Target, a helix-turn-helix transcriptional regulator from Bacteroidota: MNLGETIKLLRKRNGLNQSQLAELCEITVTYLSLIENGKKEPTLSLLKTIANSLQVPLPILLFSALTEEDIPESRKELFSVIKPSIDSMLHNLIDDNVDSKS

Starting binder, a 90-residue minibinder: DGEFEERLQELFEEYEDDELMQRVLERIAEVLAAAESKQVRRFVEGLGAKFAAEVKKAKEAGDEERAEDIVEFFAEIFEELKKLIKEANQ

Computed backbone of the complex, before any changes:
Amino acid sequence: MNLGETIKLLRKRNGLNQSQLAELCEITVTYLSLIENGKKEPTLSLLKTIANSLQVPLPILLFSALTEEDIPESRKELFSVIKPSIDSMLHNLIDDNVDSKS
Amino acid sequence: DGEFEERLQELFEEYEDDELMQRVLERIAEVLAAAESKQVRRFVEGLGAKFAAEVKKAKEAGDEERAEDIVEFFAEIFEELKKLIKEANQ
């Protein structure tokens, strides 16, 4: 699971830099950077706060962090077919929450 | 919302004799019943539609074994998504 990359992607889609998201989550920029680079695992409580700040439901954040490493070898080809659609639907969720379309 | 659930019922009727598609539609309905927000429902709908399209593609290619593999993988993935949805509602 690549949770840090998913958070980074969603942060950028929300138009936030690291300092802005860190402030919303009441953590240091350094700690957020470590989370985004996969060097620290956030607590469940922090993940809920991050998900709320990024305007994405927590189950979708976690589901979208799945990678081929989480998938049995026999399923990796099928996962590669659906993963682009998962990523695309994440982008659409952010657009629905932000008035960027209006 | 009502439009998606009406469409889902139409799909159950359209694919009444398609066992693989029935399994896909049933799993979608199960996860939608657990979803509490429009965002989660739309995500479930979109992912379900992708899997349904891949099943149709495999069947049109005559690859019944692949169609069954897709349905089994879909069930595994949607069961995990359902668990995550339920855990988030604690």

The binder's third and fourth helices cover a largely hydrophobic site that includes target Pro59, Phe63, Phe79, Ile82 and Met89, with salt bridges to target Arg75 and Glu77 at its edge. All structures and binding outcomes here are computed, and none has been measured. Each variant is made from, and compared with, the best design so far, called the template.

The first variant carries Gly46Gln and Glu87Leu, and its predicted affinity improves on the starting design. Gln46 rests against target Met89, which glycine only grazed, and Leu87 meets target Leu44, where glutamate had no lasting partner. The binder's terminal backbone also gains a hydrogen bond to target Lys48. Either change could help by covering more nonpolar surface, and both enter the template.

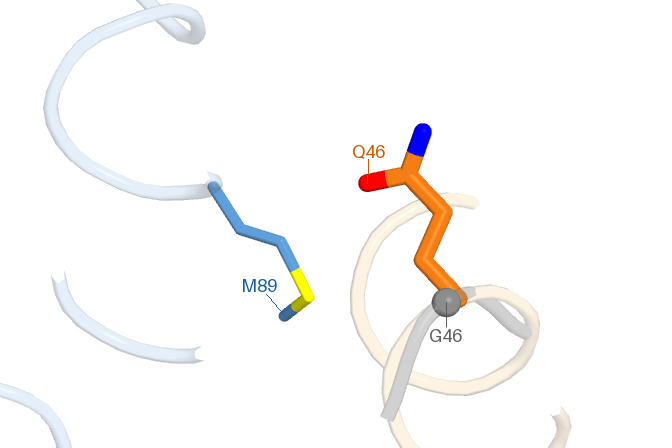
Gly46Gln beside target Met89, with the old side chain gray, the new one orange and target residues blue. The close-ups each come from a single predicted structure, whose polar contacts are dashed; the text goes by what most predictions agree on, which may be fewer bonds.

Applied to this template, Phe43Leu and Glu72Asp are predicted to be strongly detrimental. Phe43 spans target Ile60, Phe63 and Met89, whereas leucine keeps only Met89. The shorter Asp72 loses the salt bridge to target Arg75. Reduced reach at either position could be responsible.

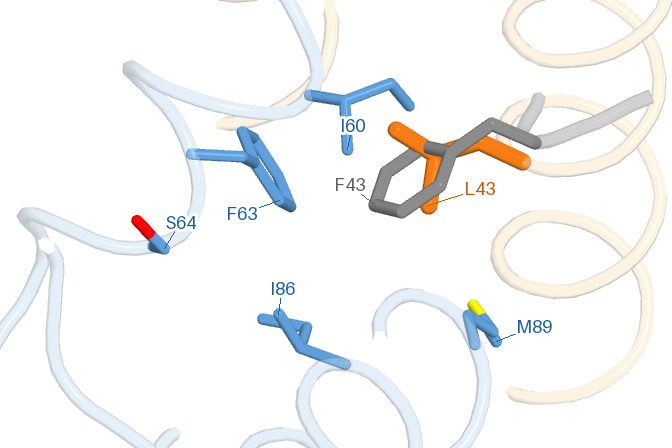
Phe43Leu with target Ile60, Phe63, Ser64, Ile86 and Met89.

Phe51Tyr, Arg66His and Glu76Val together seem, in the model, to hurt binding severely. Tyr51 still lies against target Ile82, but His66 gives up the salt bridge to target Glu77, and Val76 the one to target Arg75. Losing this charge pairing is a plausible cause, though the added tyrosine hydroxyl may also matter.

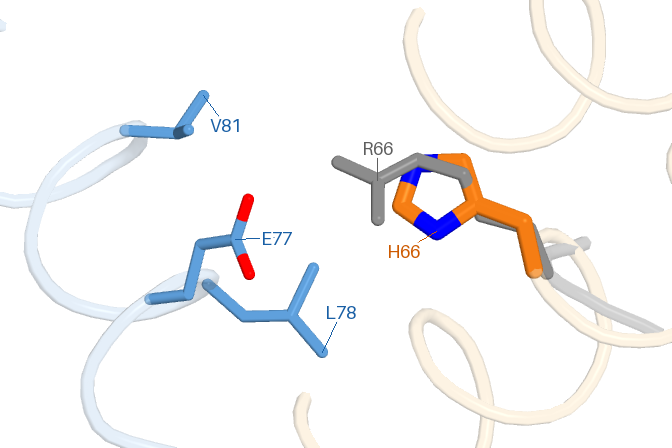
Arg66His with target Glu77, Leu78 and Val81.

With Glu80Arg and Leu84Met, predicted affinity rises above the template's. Glu80 had no regular partner, but arginine hydrogen-bonds to the backbone of target Asp70. The flexible Met84 retains leucine's contacts with target Pro59, Leu62 and Phe63 and adds Leu66. Longer side chains appear to suit this region, and both changes are kept.

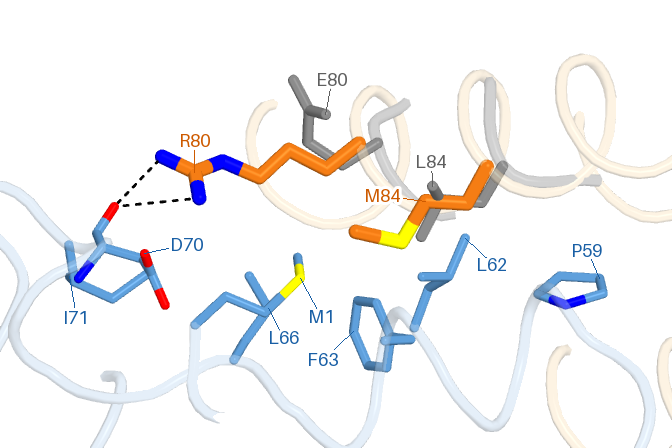
Leu84Met and Glu80Arg with target Met1, Pro59, Leu62, Phe63, Leu66, Asp70 and Ile71.

The pair Asp18Phe and Phe73Leu is expected to be highly detrimental to binding. Phe73 sits among target Arg75, Leu78, Phe79 and Ile82; leucine gains Ile71 but loses Arg75 and Ile82, and binder Phe51 also leaves Ile82. Position 18, in a loop, makes no stable target contact either way. These contacts cannot show which change is at fault.

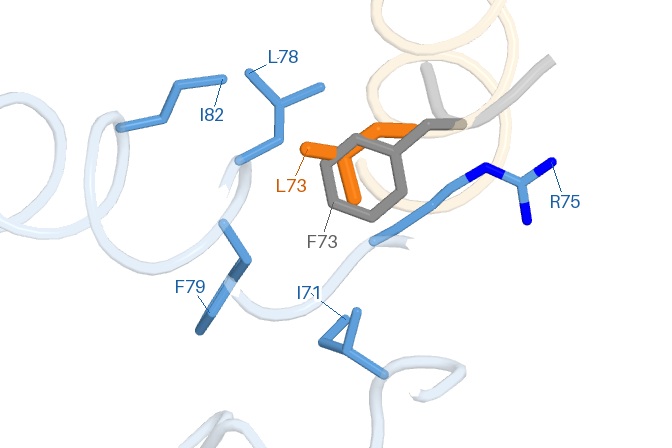
Phe73Leu with target Ile71, Arg75, Leu78, Phe79 and Ile82.

Gln39Glu with Phe73Asn looks very harmful to modelled binding. Glu39 loses glutamine's hydrogen bond to target Asn97 and only brushes Pro57. Asn73 hydrogen-bonds to the backbone of target Arg75 but abandons Phe79 and Ile82. A small polar amide is probably a poor match for this hydrophobic patch, although the change at 39 may share the cost.

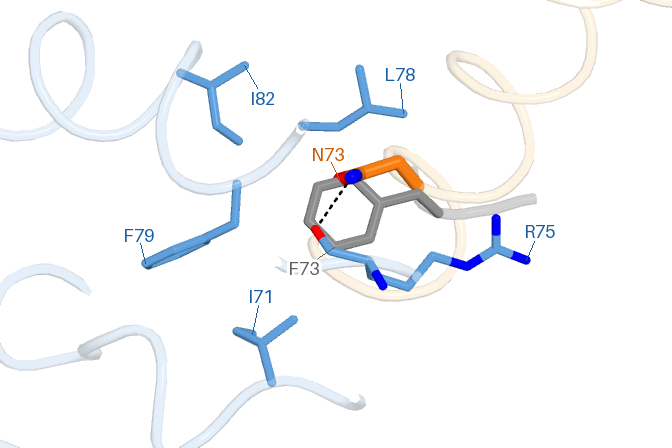
Phe73Asn with target Ile71, Arg75, Leu78, Phe79 and Ile82.

For Phe51Ile and Glu54Leu, predicted affinity shows no real departure from the template, which stays. Ile51 makes fainter contact with target Ile82 than the ring did, while Leu54 lies on target Val81 as glutamate did. Either both positions are tolerant or the effects cancel.

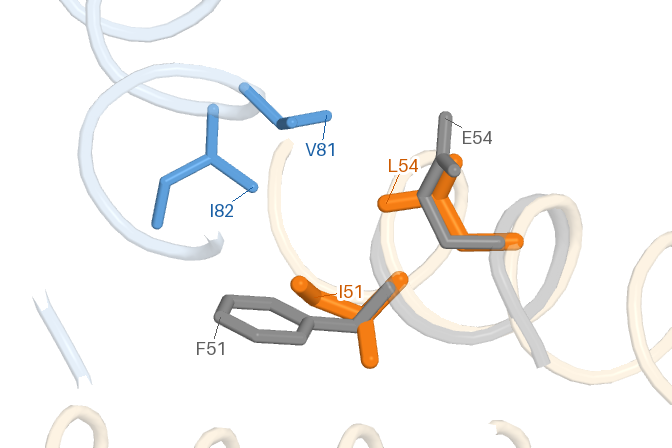
Glu54Leu and Phe51Ile with target Val81 and Ile82.

Introduced together, Leu47Tyr, Arg66Glu and Phe73Arg are predicted to be severely detrimental. The model finds no reliable placement for this variant, so only the old contacts can guide interpretation. Tyrosine may crowd target Phe63 and Met89, Glu66 may repel target Glu77, and Arg73 would bring positive charge into a nonpolar patch beside target Arg75.

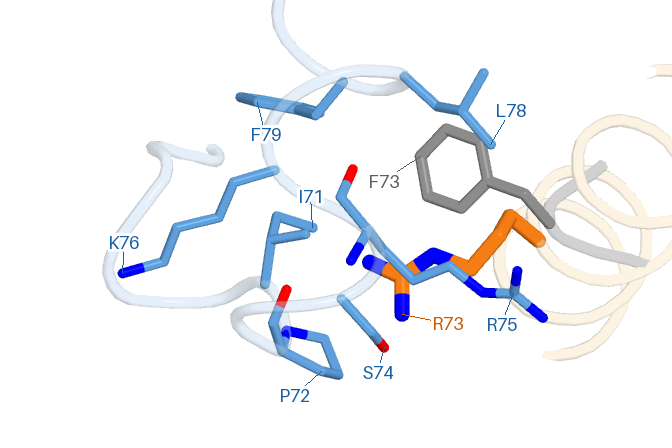
Phe73Arg, laid onto the earlier design's pose, with target Ile71, Pro72, Ser74, Arg75, Lys76, Leu78 and Phe79.

Ser37Asp, Asp69Leu and Ile77Leu appear to help predicted binding. Each keeps its predecessor's partners: Asp37 skims target Pro57, Leu69 skims target Arg75 and Leu78, and Leu77 sits against target Phe63. Elsewhere, binder Gln39 regains target Leu93, while binder Leu47 leaves Met89. The contacts do not explain the gain well, although leucine's high helix propensity could contribute. All three changes join the template.

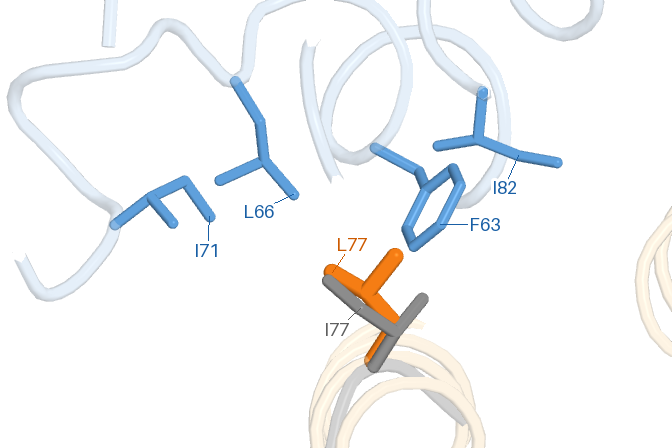
Ile77Leu with target Phe63, Leu66, Ile71 and Ile82.

With Glu16Lys and Phe73Leu, computed affinity stays level, and the template is retained. Loop position 16 remains without a firm target contact. Leu73 keeps target Arg75, Leu78 and Phe79 and adds Ile71, while binder Ile70 and Leu77 close onto the same patch. The salt bridge from binder Arg66 disappears without net cost. The earlier large decline involving Phe73Leu may therefore reflect Asp18Phe or the older template.

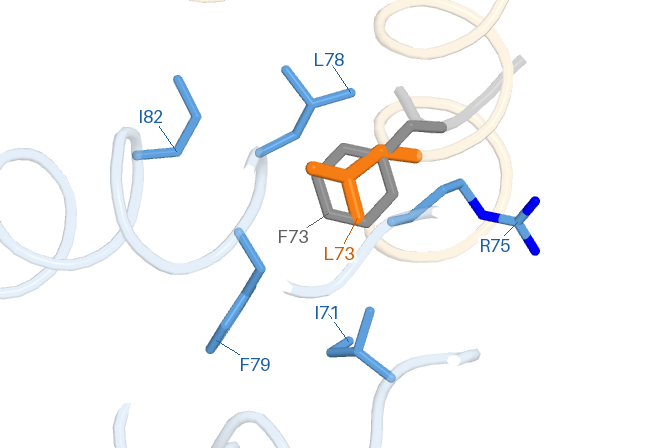
Phe73Leu with target Ile71, Arg75, Leu78, Phe79 and Ile82.

In combination, Ile70Thr, Phe73Leu and Ala88Asp are predicted to be detrimental. Leu73 holds the ring's partners, and Thr70, like isoleucine, just grazes target Leu78. Asp88 adds a backbone hydrogen bond to target Lys48 but places a charge against Leu58 and Pro59. Since Leu73 can be tolerated, the added polarity at 70 or 88 is the likelier cause.

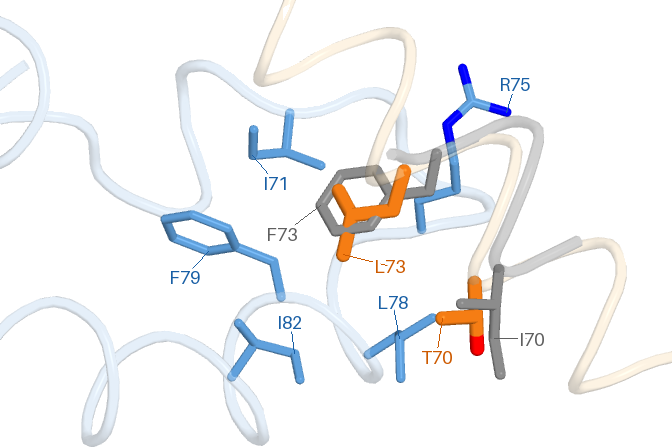
Phe73Leu and Ile70Thr with target Ile71, Arg75, Leu78, Phe79 and Ile82.

Asp37Ser, Lys38Pro and Phe73Leu seem to weaken modelled binding. Leu73 again adds target Ile71, the restored Ser37 still skims target Pro57, and position 38 has no persistent target contact. Nothing lost at the interface explains the decline; proline may disturb the start of the third helix, or Asp37 may have been useful.

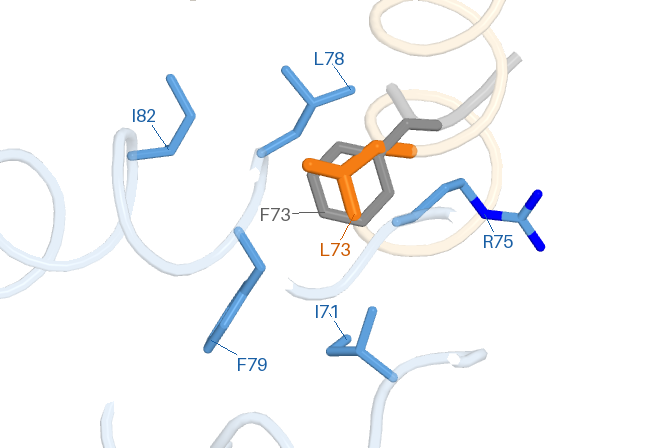
Phe73Leu with target Ile71, Arg75, Leu78, Phe79 and Ile82.

For Phe43Leu, Ile70Phe and Glu72Arg, predicted affinity falls below the template's. This time Leu43 keeps the ring's partners and adds target Leu90 and Leu93, while Phe70 settles on target Leu78 and Ile82. Arg72, however, replaces the salt bridge to target Arg75 with a like charge. Both variants with Leu43 also break this bridge, so leucine cannot be blamed alone.

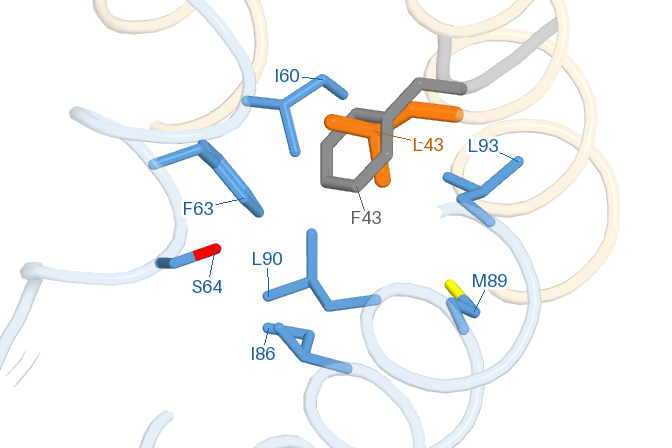
Phe43Leu with target Ile60, Phe63, Ser64, Ile86, Met89, Leu90 and Leu93.

The changes Gln39Met and Ile70Thr are expected to be detrimental to binding. Met39 spreads over target Pro57, Ile60, Leu93 and Ile94 but cannot keep the hydrogen bond to Asn97. Thr70 remains at the fringe of target Leu78, and binder Leu47, Phe51 and Glu76 lose contacts. Wider packing at 39 apparently fails to offset the lost bond, the threonine, or both.

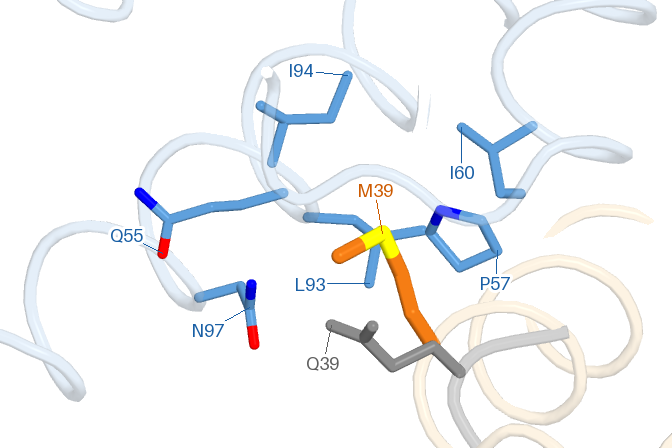
Gln39Met with target Gln55, Pro57, Ile60, Leu93, Ile94 and Asn97.

Arg66Leu, Ile85Leu and Ala88Ser appear to impair predicted binding. Leu66 forfeits the salt bridge to target Glu77 and finds no replacement. Leu85 still meets target Pro59, and Ser88 still meets target Leu58 and Pro59, now with a hydroxyl. Because the bridge has been lost before without net cost, the altered fit around Pro59 may also contribute.

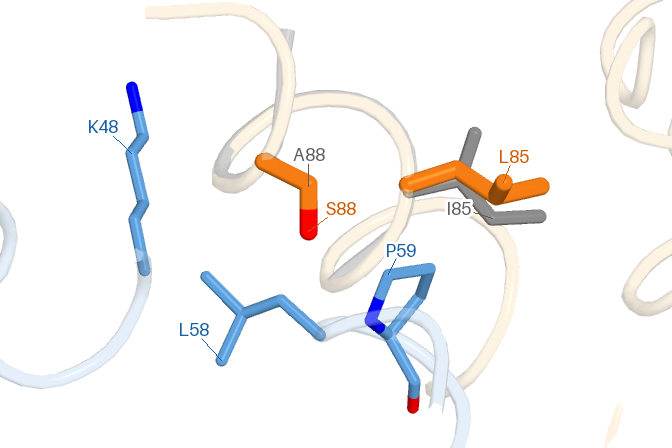
Ala88Ser and Ile85Leu with target Lys48, Leu58 and Pro59.

With Leu32Tyr and Phe73Leu, predicted affinity is essentially unchanged, and the template stands. Position 32, in the second helix, has no sustained target contact. Leu73 adds target Ile71 as binder Ile70 and Leu77 move onto target Leu78 and Phe79, suggesting again that neighbors compensate for the missing ring.

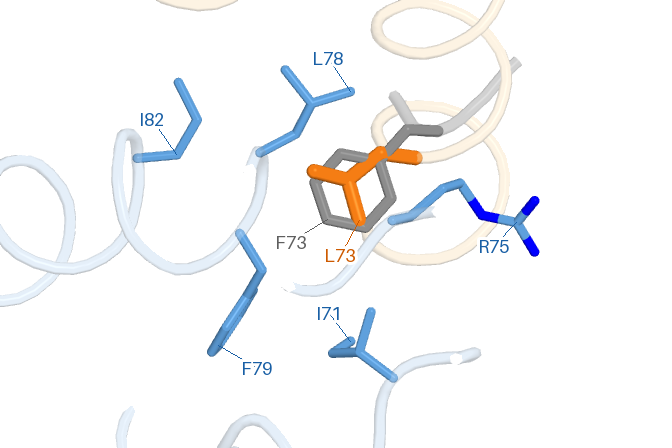
Phe73Leu with target Ile71, Arg75, Leu78, Phe79 and Ile82.

The best design combines Ser37Asp, Gly46Gln, Asp69Leu, Ile77Leu, Glu80Arg, Leu84Met and Glu87Leu. Its interface is modelled with confidence, and it is predicted to bind far better than the starting design.

Final binder: DGEFEERLQELFEEYEDDELMQRVLERIAEVLAAAEDKQVRRFVEQLGAKFAAEVKKAKEAGDEERAELIVEFFAELFERLKKMIKLANQ

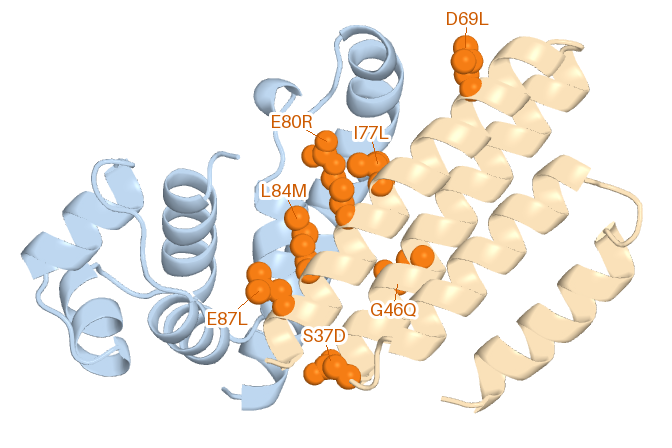
The whole final complex, with the target pale blue, the binder pale orange and side chains that differ from the start as orange spheres.

The predictions favor a hydrophobic center: binder Phe43, Leu47, Leu77, Leu81 and Met84 around target Phe63, and Ile85 and Ala88 against target Pro59. Position 73 suits a nonpolar side chain facing target Leu78 and Phe79, either phenylalanine or, in the later template, leucine. They also favor reach at the margins, with Gln46 on target Met89, Leu87 on target Leu44 and Arg80 at the backbone of target Asp70.

Among polar contacts, the predictions favor binder Gln39 toward target Asn97, glutamates at 72 and 76 toward target Arg75 and, less firmly, Arg66 toward target Glu77. They disfavor variants that break the pairing with Arg75, put polar residues at binder positions 70, 73 or 88, or place proline at 38. Because every variant combines changes, these preferences remain inferences about individual residues.